Redesigning an antibody interface with a response regulator

The starting design was an antibody Fv modelled against a Bacillota response regulator transcription factor, possibly a single domain of it.

Target: MINILIVEDEKNISELIKINLTDSGYHCICAYDGGAAAEMIDSGSFDLILLDIMLPVINGYELLEYIRPRDIPVICITARAGVEDRVKGLKLGADDYLVKPFEIVELLARVESVLRRNKKSDRFHEIADPRIN

Starting design: VH: QVQLQESGAEVMKPGASVKISCKATGYTFTDYTMEWMKQRPGGGLEYIGEIQPLVGYTYYNEKFKGKATFTADTSSNTAYMQLSSLTSEDSAVYYCAREDQGLDYWGQGTTLTVSS VL: DIELTQSPATLSVTPGDSVSLSCRASQSILILLHWYQQKSHEPPRLLIKYASKLESGIPSRFSGSGSGTDFTLSINSVETEDFGMYFCGQSSSLSETFGGGTKLEIK

Predicted starting complex, target first:
């Protein structure tokens, strides 16, 4: 089972992401601030982190630096679309970047793509039968 | 096979404190948030708050801050709610429930009666 | 807090009737609305999650619809075991709330 940590301070957004990922066969845990996220990363085992850069308390870029040595794929989510923000996230080790507002199908496609690139795609045989293709 | 077993009914005097337990079986306790609800006679449900057992993250409804305190013991897969400074307004049935796309499993309820 | 208003407060029906119960939110909660049934002396039971998803083990005569602020629970051909209280609950905000309930009773 693929375990995803969702780091998002707006519960309604976090819940909508969780619904759609759970429907796709992922298990999700939500953290509503960077401190809780850091503690969950230390205590749990995650295959992917969805990270809102605009977090209260702990800066999302600081959390990204915290995640970097753990070799966990990260998709950054933000309302900021500037090239500088995207470059900063990628230089700090983010695997992909998603700008709010986003379509859920785009989120799902990026999750699948990042997991595939990081050799987590073997779990996707349970979600999509590759023998049919 | 998911089961939430709450502690038994309590009769308490005003000013006392009580600790209600909720023992979880049949699933990985730390993977799910546990929520607590109050139901007074007349049927209305009130959300008290929640605890995520992996790290002990808590959130309290403002109405219950200072009244309710949550803890969790991951070695016994048990969540706890303590109610302090009891009054007759605290007389109710109290539920724990697991959060997983709604409140999918509920404890049987703990009846608390506060009387002098 | 997000207020949930259920109507009617009481619904008297004969087994075999089809009914609809309303839940209205004071602000948009998207689809983050769940329906619960509670029979006398029992805990609530989850029926419908996320406005319209039927919970495993719940009979297909139950269905849910709506989004935003207006939500409906429908029971097609009420059975005797369906009488009891029905609550809606929202998970859109950290401070979750429940509706006041609808009592479904035999006519």
């Amino acid at each position: 089972m693929i375990n995803i940590l969702i780091v998002e301070d707006e519960k309604n957004i976090s819940e909508l992401i969780k619904i759609n990922l759970t429907d796709s066969g992922y298990h999700c845990i939500c953290a509503y601030d960077g401190g809780a996220a850091a503690e969950m990363i230390d205590s749990g085992s995650f295959d992917l982190i969805l990270l809102d850069i605009m977090l209260p308390v702990i800066n999302g870029y600081e959390l990204l630096e915290y995640i970097r040595p753990r070799d966990i794929p990260v998709i950054c989510i933000t309302a900021r679309a500037g090239v500088e923000d995207r470059v900063k996230g990628l230089k700090l080790g983010a695997d992909d970047y998603l700008v709010k507002p986003f379509e859920i199908v785009e989120l799902l496609a990026r999750v699948e793509s990042v997991l595939r690139r990081n050799k987590k795609s073997d779990r996707f045989h349970e979600i999509a039968d590759p023998r049919i293709n | 096979q998911v089961q939430l077993q709450e502690s038994g009914a309590e009769v308490m005097k005003p000013g006392a404190s009580v600790k209600i337990s909720c023992k979880a079986t049949g699933y990985t306790f730390t993977d799910y948030t546990m929520e607590w609800m109050k139901q007074r006679p007349g049927g209305g449900l009130e959300y008290i708050g929640e605890i995520q057992p992996l790290v002990g993250y808590t959130y309290y409804n403002e109405k219950f801050k200072g009244k309710a305190t949550f803890t969790a013991d991951t070695s016994s897969n048990t969540a706890y709610m303590q109610l302090s400074s009891l009054t007759s307004e605290d007389s109710a049935v109290y539920y724990c429930a697991r959060e997983d796309q709604g409140l999918d499993y509920w404890g049987q309820g703990t009846t608390l009666t506060v009387s002098s | 807090d997000i207020e949930l208003t259920q109507s009617p407060a009481t619904l008297s029906v004969t087994p075999g009737d089809s009914v609809s119960l309303s839940c209205r939110a004071s602000q948009s909660i998207l689809i983050l609305l769940h329906w619960y049934q509670q029979k006398s002396h029992e805990p609530p039971r989850l029926l419908i999650k996320y406005a319209s998803k039927l919970e495993s083990g719940i009979p297909s005569r139950f269905s849910g619809s709506g989004s935003g602020t207006d939500f409906t629970l429908s029971i097609n051909s009420v059975e005797t075991e369906d009488f009891g209280m029905y609550f809606c609950g929202q998970s859109s905000s950290l401070s979750e709330t429940f509706g006041g309930g609808t009592k479904l009773e035999i006519k």

Numbering runs sequentially along each chain. The light chain lay along the target helix spanning Lys11 to Asp23, with a salt bridge at each end and hydrophobic contacts between. The heavy chain met this helix too, and reached across target His27 to a patch around target Met40. Every structure and effect on binding described here was computed, not measured. Each trial began from the best design so far, called the template.

Trial 1 made the change heavy Asp31Gly in CDR-H1, where the aspartate rested against target His27. The modelled interface improved greatly, and the change entered the template. Glycine formed a backbone hydrogen bond to His27, perhaps because losing the side chain let the loop approach more comfortably.

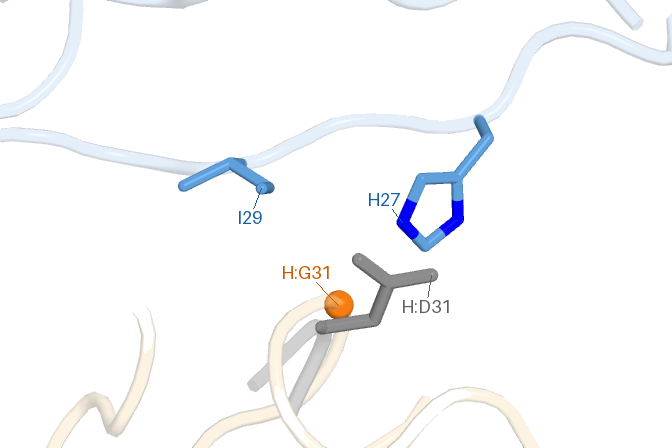
Heavy Asp31Gly near target His27 and Ile29, with the old side chain gray, the new residue orange and target residues blue. Only one of the repeated predictions is pictured each time, with dashes for its possible hydrogen bonds; some don't hold up in repeat predictions, and the text doesn't count them.

Trial 2 combined heavy Thr30Ile and Tyr57Asn. The threonine grazed target Ile29, while the tyrosine lay against target Tyr32 and Ala36. The pair was predicted to be very harmful and was dropped. Ile30 still only grazed Ile29, and Asn57 merely brushed target Ala36 and Met40. Lost aromatic packing may have contributed, but the two effects could not be separated.

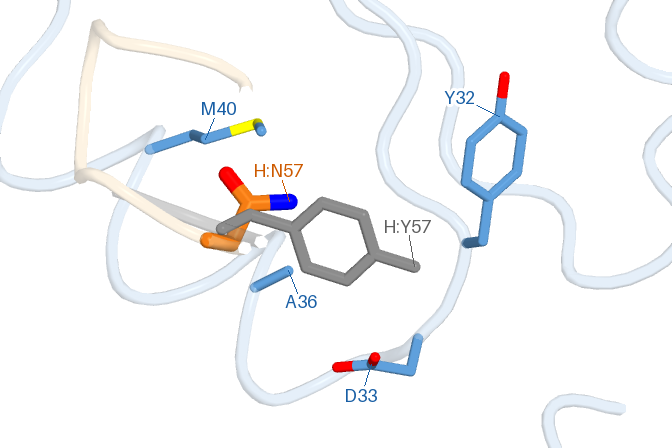
Heavy Tyr57Asn near target Tyr32, Ala36 and Met40.

Trial 3 tested heavy Gly31Ser, replacing the glycine whose backbone bonded to target His27. This was predicted to impair binding, so glycine stayed. Serine kept the bond and added packing against His27. Since both serine and aspartate fared worse, the loop probably benefited from glycine's small size or conformational freedom.

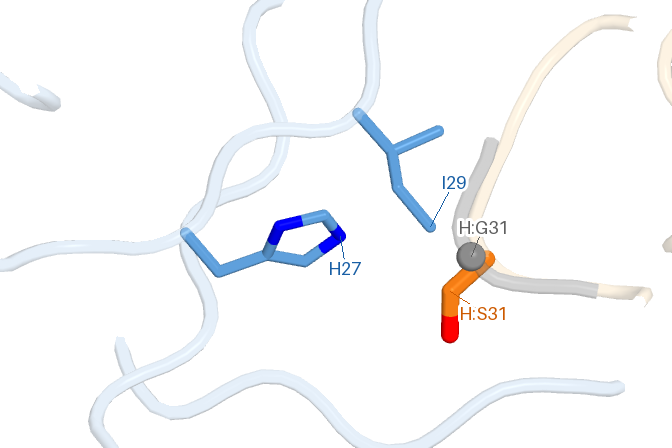
Heavy Gly31Ser beside target His27 and Ile29.

Trial 4 introduced heavy Leu54Met in CDR-H2, where leucine touched target Met40, Ser43 and Gly44. The change was predicted to be harmless but was not adopted. Methionine preserved those contacts and also reached target Phe46, a gain possibly offset by the cost of ordering a more flexible side chain.

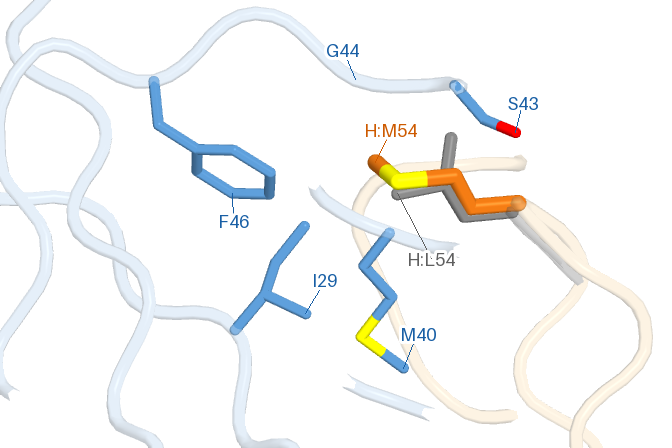
Heavy Leu54Met among target Met40, Ser43, Gly44 and Phe46.

In trial 5, heavy Glu99Phe replaced a CDR-H3 glutamate that formed a salt bridge with target Lys18 but sat near the like charge of target Glu15. Predicted binding hardly moved, and the template stood. Phenylalanine packed against Glu15, heavy Asp100 gained a backbone hydrogen bond to Lys18, and heavy Gln101 lost contact with target Thr22. Removing both an attraction and a repulsion may have been an even trade.

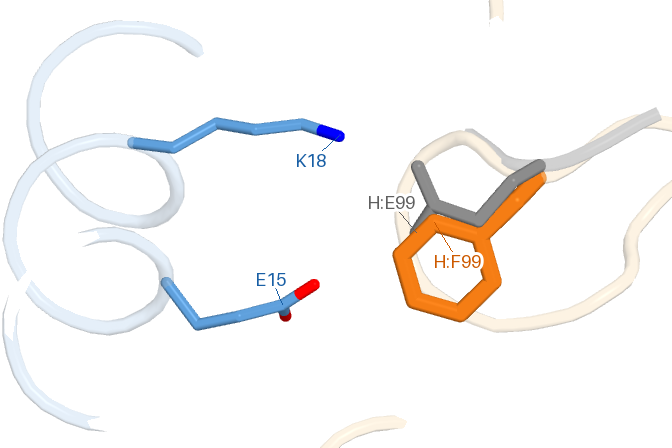
Heavy Glu99Phe beside target Glu15 and Lys18.

Trial 6 made light Lys53Thr in CDR-L2, where lysine formed a salt bridge with target Asp23. It was predicted to destabilize the complex and was discarded. Threonine found no lasting contact, suggesting that this position needed length and positive charge to engage the aspartate.

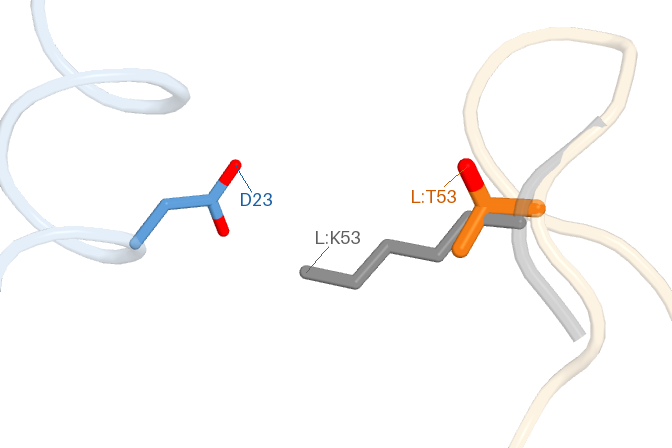
Light Lys53Thr near target Asp23.

Trial 7 paired light Ser91Val and Leu94Arg in CDR-L3. The serine brushed target Lys11 and Glu15, and the leucine lay against target Lys11 and Tyr32. Together the changes were predicted to improve binding, and both joined the template. Arginine's long hydrocarbon stem can pack much as leucine does, but the contacts at both positions were essentially unchanged and did not explain the gain.

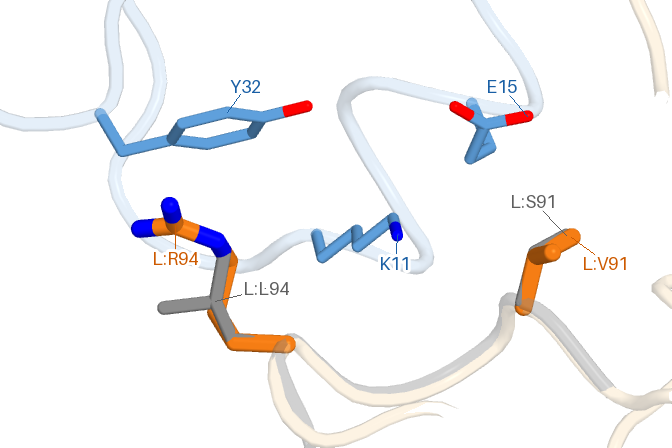
Light Ser91Val and Leu94Arg with target Lys11, Glu15 and Tyr32.

Trial 8 combined heavy Val55Ile and Gln101Thr. The valine touched target Glu39 and Met40, and the glutamine touched target Thr22. The pair was predicted to stabilize the complex and was carried forward. Those contacts persisted, while Ile55 added target Ala36 and Thr101 added target Ile19. Elsewhere, heavy Asp100 gained a backbone hydrogen bond to target Lys18, and light Ile31 and Leu32 settled against target Leu16. Closer nonpolar packing probably helped, although neither change could be credited alone.

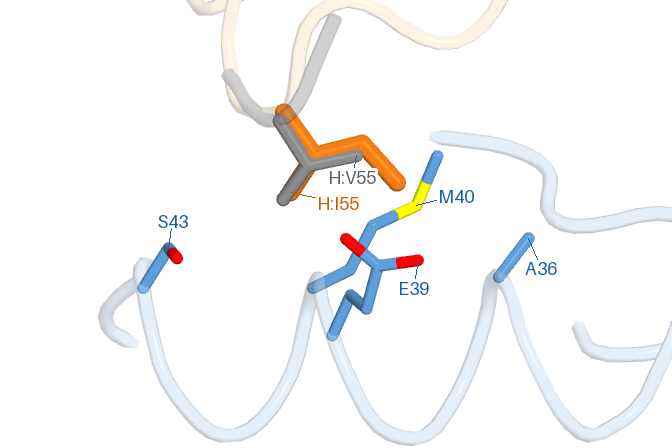
Heavy Val55Ile near target Ala36, Glu39 and Met40.

Trial 9 tested light Arg94Gly and Glu96Asp. The arginine rested on target Lys11 and Tyr32, and the glutamate formed a salt bridge with Lys11. The modelled interface deteriorated, so neither was kept. Asp96 retained the bridge, while Gly94 exchanged packing for a backbone hydrogen bond to Lys11. Lost packing was a plausible cause, though the shorter acid might also have mattered.

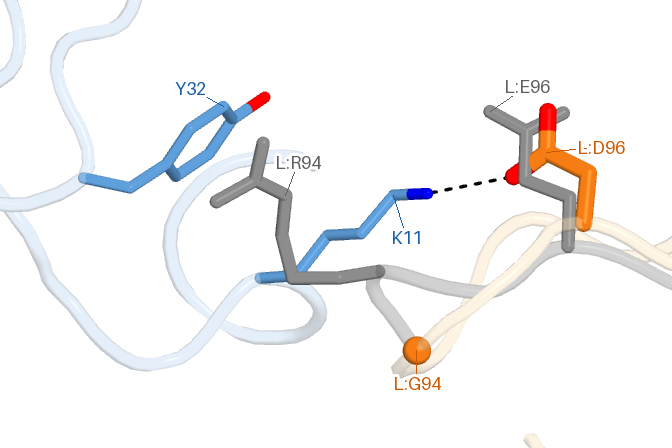
Light Arg94Gly and Glu96Asp with target Lys11 and Tyr32.

Trial 10 made heavy Leu54Ile, altering the residue against target Met40, Ser43 and Gly44. The predicted effect was neutral, and leucine remained. Isoleucine packed only against Met40, but hydrogen bonds appeared from heavy Gln52 to the backbone of target Cys30 and from heavy Tyr57 to target Asp33, possibly compensating.

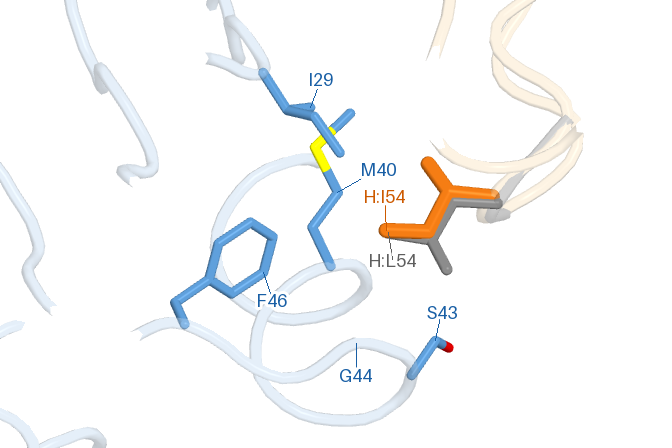
Heavy Leu54Ile near target Met40, Ser43 and Gly44.

Trial 11 joined heavy Glu99Met with light Lys53Arg. The glutamate paired with target Lys18 near target Glu15, while the lysine touched target Ile19 and bridged to target Asp23. The combination was predicted to be harmless, leaving the template as it was. Met99 only grazed Lys18, Arg53 kept both of lysine's contacts, and heavy Leu54 reached target Phe46. Either long, basic side chain apparently suited Asp23.

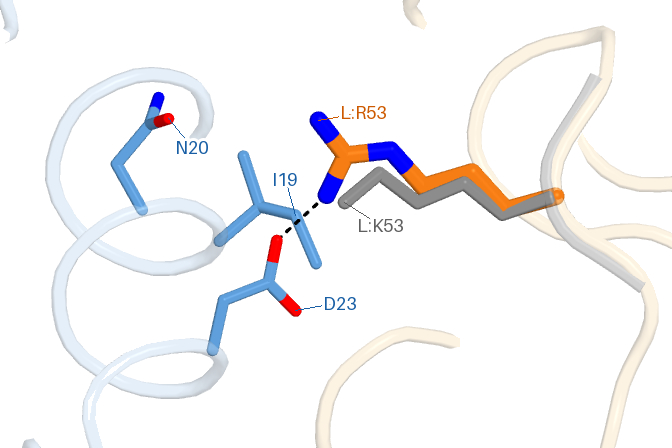
Light Lys53Arg beside target Ile19, Asn20 and Asp23.

Trial 12 introduced heavy Leu54Arg and Glu99Arg, replacing the leucine on target Met40, Ser43 and Gly44 and the glutamate paired with target Lys18. The modelled interface deteriorated sharply, and both were rejected. Arg54 lost the Gly44 contact, Arg99 lay near target Lys11 and Lys18, and heavy Thr101 lost its packing with target Ile19. Repulsion from the lysines was a likely cost, as was placing a charge beside Met40.

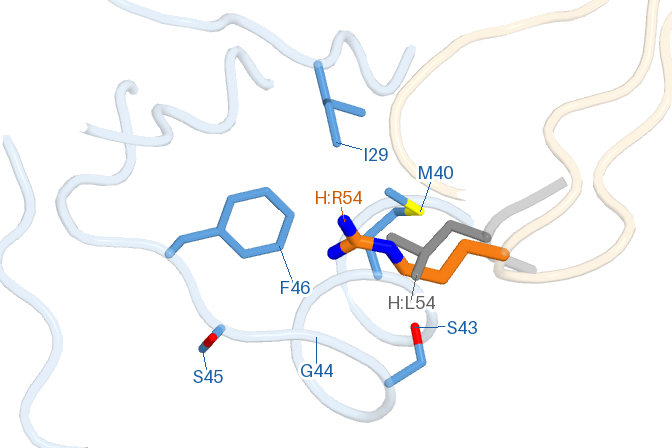
Heavy Leu54Arg near target Met40, Ser43 and Phe46.

In trial 13, heavy Tyr57Ala removed a ring that now rested only on target Ala36. This was predicted to be harmless, though it was not adopted. Alanine made no stable contact, so the ring seemed dispensable in this template. The loss in trial 2 may therefore have reflected asparagine itself, the accompanying Thr30Ile, or the ring's earlier contact with target Tyr32.

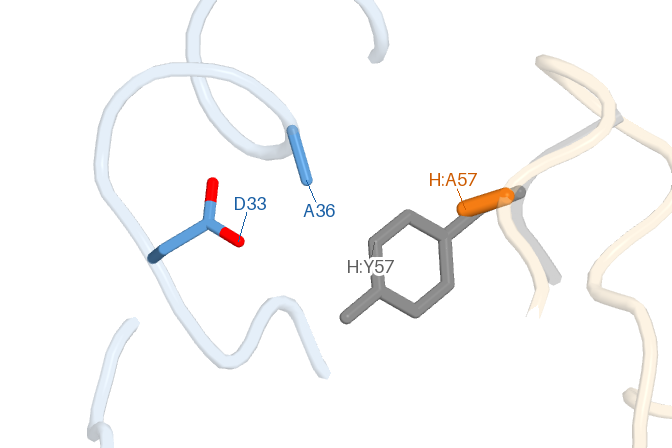
Heavy Tyr57Ala near target Asp33 and Ala36.

Trial 14 paired heavy Tyr32Leu and Leu54Ile. The tyrosine touched target His27, and the leucine touched target Met40, Ser43 and Gly44. Predicted binding stayed about level, and the template was retained. Heavy Leu32 met target Arg131 instead, Ile54 kept only Met40, and heavy Thr101 lost target Ile19. The hydrogen bonds of trial 10 reappeared, perhaps balancing the losses.

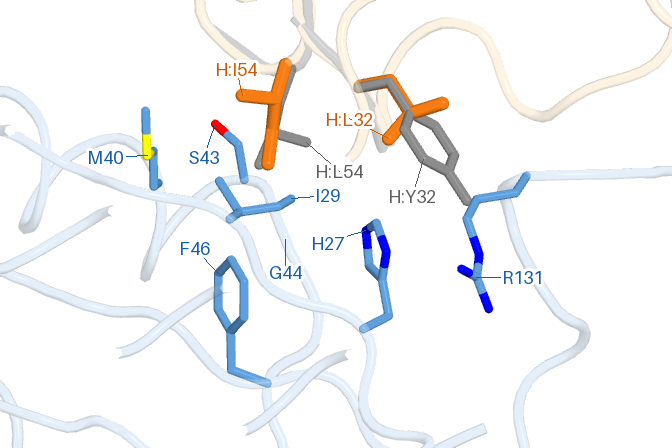
Heavy Tyr32Leu and Leu54Ile with target His27, Met40 and Arg131.

Trial 15 combined heavy Asp100Arg and light Leu30Asn. The aspartate's backbone bonded to target Lys18, and the leucine skimmed target Leu16. The changes were predicted to be harmless but were not kept. Asn30 packed against Leu16, and Arg100 preserved the bond, presumably because it needed no particular side chain.

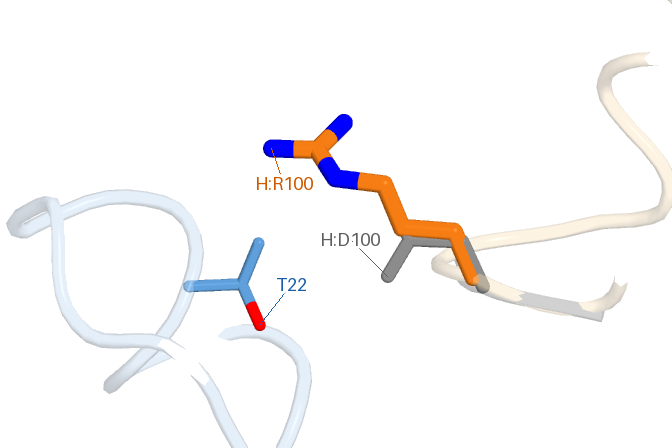
Heavy Asp100Arg near target Thr22.

Trial 16 tested heavy Leu54Arg with light Leu32Phe. The heavy leucine touched target Met40, Ser43 and Gly44, and the light leucine touched target Asn12, Glu15 and Leu16. The pair was predicted to impair binding severely and was dropped. Both new residues kept those partners, but light Ser92 lost its backbone hydrogen bond with Asn12, light Ile31 lost Leu16, and heavy Thr101 lost target Ile19. The bulky ring may have pushed the helix away, though the arginine could also have been responsible.

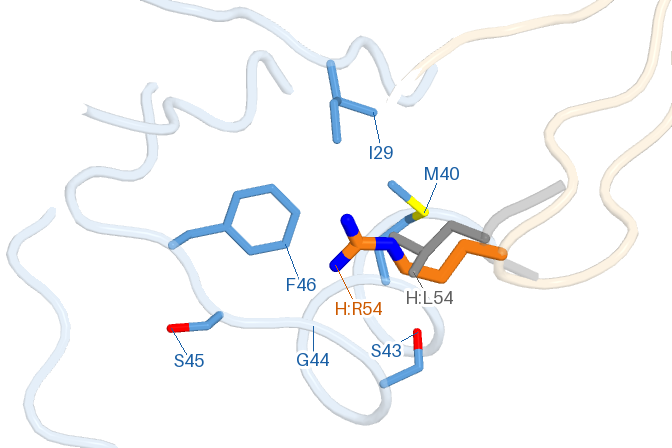
Heavy Leu54Arg beside target Met40, Ser43 and Gly44.

Trial 17 made heavy Leu54Tyr and light Leu32Ile, replacing the same leucines on the target's Met40 patch and Asn12 to Leu16 stretch. This was predicted to destabilize the complex greatly, and the template stood. Both kept their partners. Tyr54 also reached target Phe46 and hydrogen bonded to the backbone of target Ser43, Gly44 and Ser45, while light Tyr50 gained packing against target Glu15. These contacts did not explain the loss, although strain from either new shape was possible.

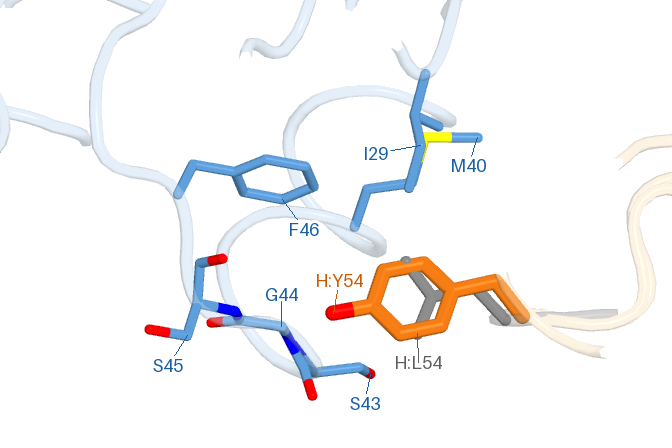
Heavy Leu54Tyr near target Ser43, Gly44, Ser45 and Phe46.

The best design was therefore the template from trial 8, carrying heavy Asp31Gly, Val55Ile and Gln101Thr with light Ser91Val and Leu94Arg. Its interface was modelled with confidence, and it was predicted to bind far better than the starting design.

Final design: VH: QVQLQESGAEVMKPGASVKISCKATGYTFTGYTMEWMKQRPGGGLEYIGEIQPLIGYTYYNEKFKGKATFTADTSSNTAYMQLSSLTSEDSAVYYCAREDTGLDYWGQGTTLTVSS VL: DIELTQSPATLSVTPGDSVSLSCRASQSILILLHWYQQKSHEPPRLLIKYASKLESGIPSRFSGSGSGTDFTLSINSVETEDFGMYFCGQVSSRSETFGGGTKLEIK

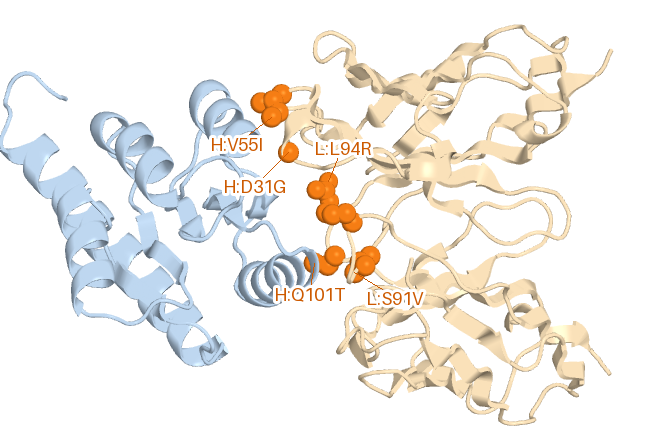
The final complex, with the target pale blue, the binder pale orange and side chains that differ from the start as orange spheres.

Along the target helix, the predictions favored hydrophobic packing flanked by complementary charges: an acid at light 96 for target Lys11, and lysine or arginine at light 53 for target Asp23. Between them, light Ile31, Leu32 and Tyr50 and heavy Thr101 covered target Leu16 and Ile19, while light Ser92 bonded to the backbone of target Asn12. Light Val91 and Arg94 were favored as a pair. Beyond the helix, the predictions favored glycine at heavy 31 and medium-sized nonpolar side chains at heavy 54 and 55 against target Met40. Heavy 57, 99 and 100 allowed some variation.

The predictions argued against enlarging heavy 31 or losing the salt bridge at light 53. On the less certain evidence of paired changes, they also disfavored arginine or tyrosine at heavy 54, positive charge at heavy 99, reshaping light Leu32, and shortening light 94 and 96 together. Extra contacts alone were no assurance of better predicted binding.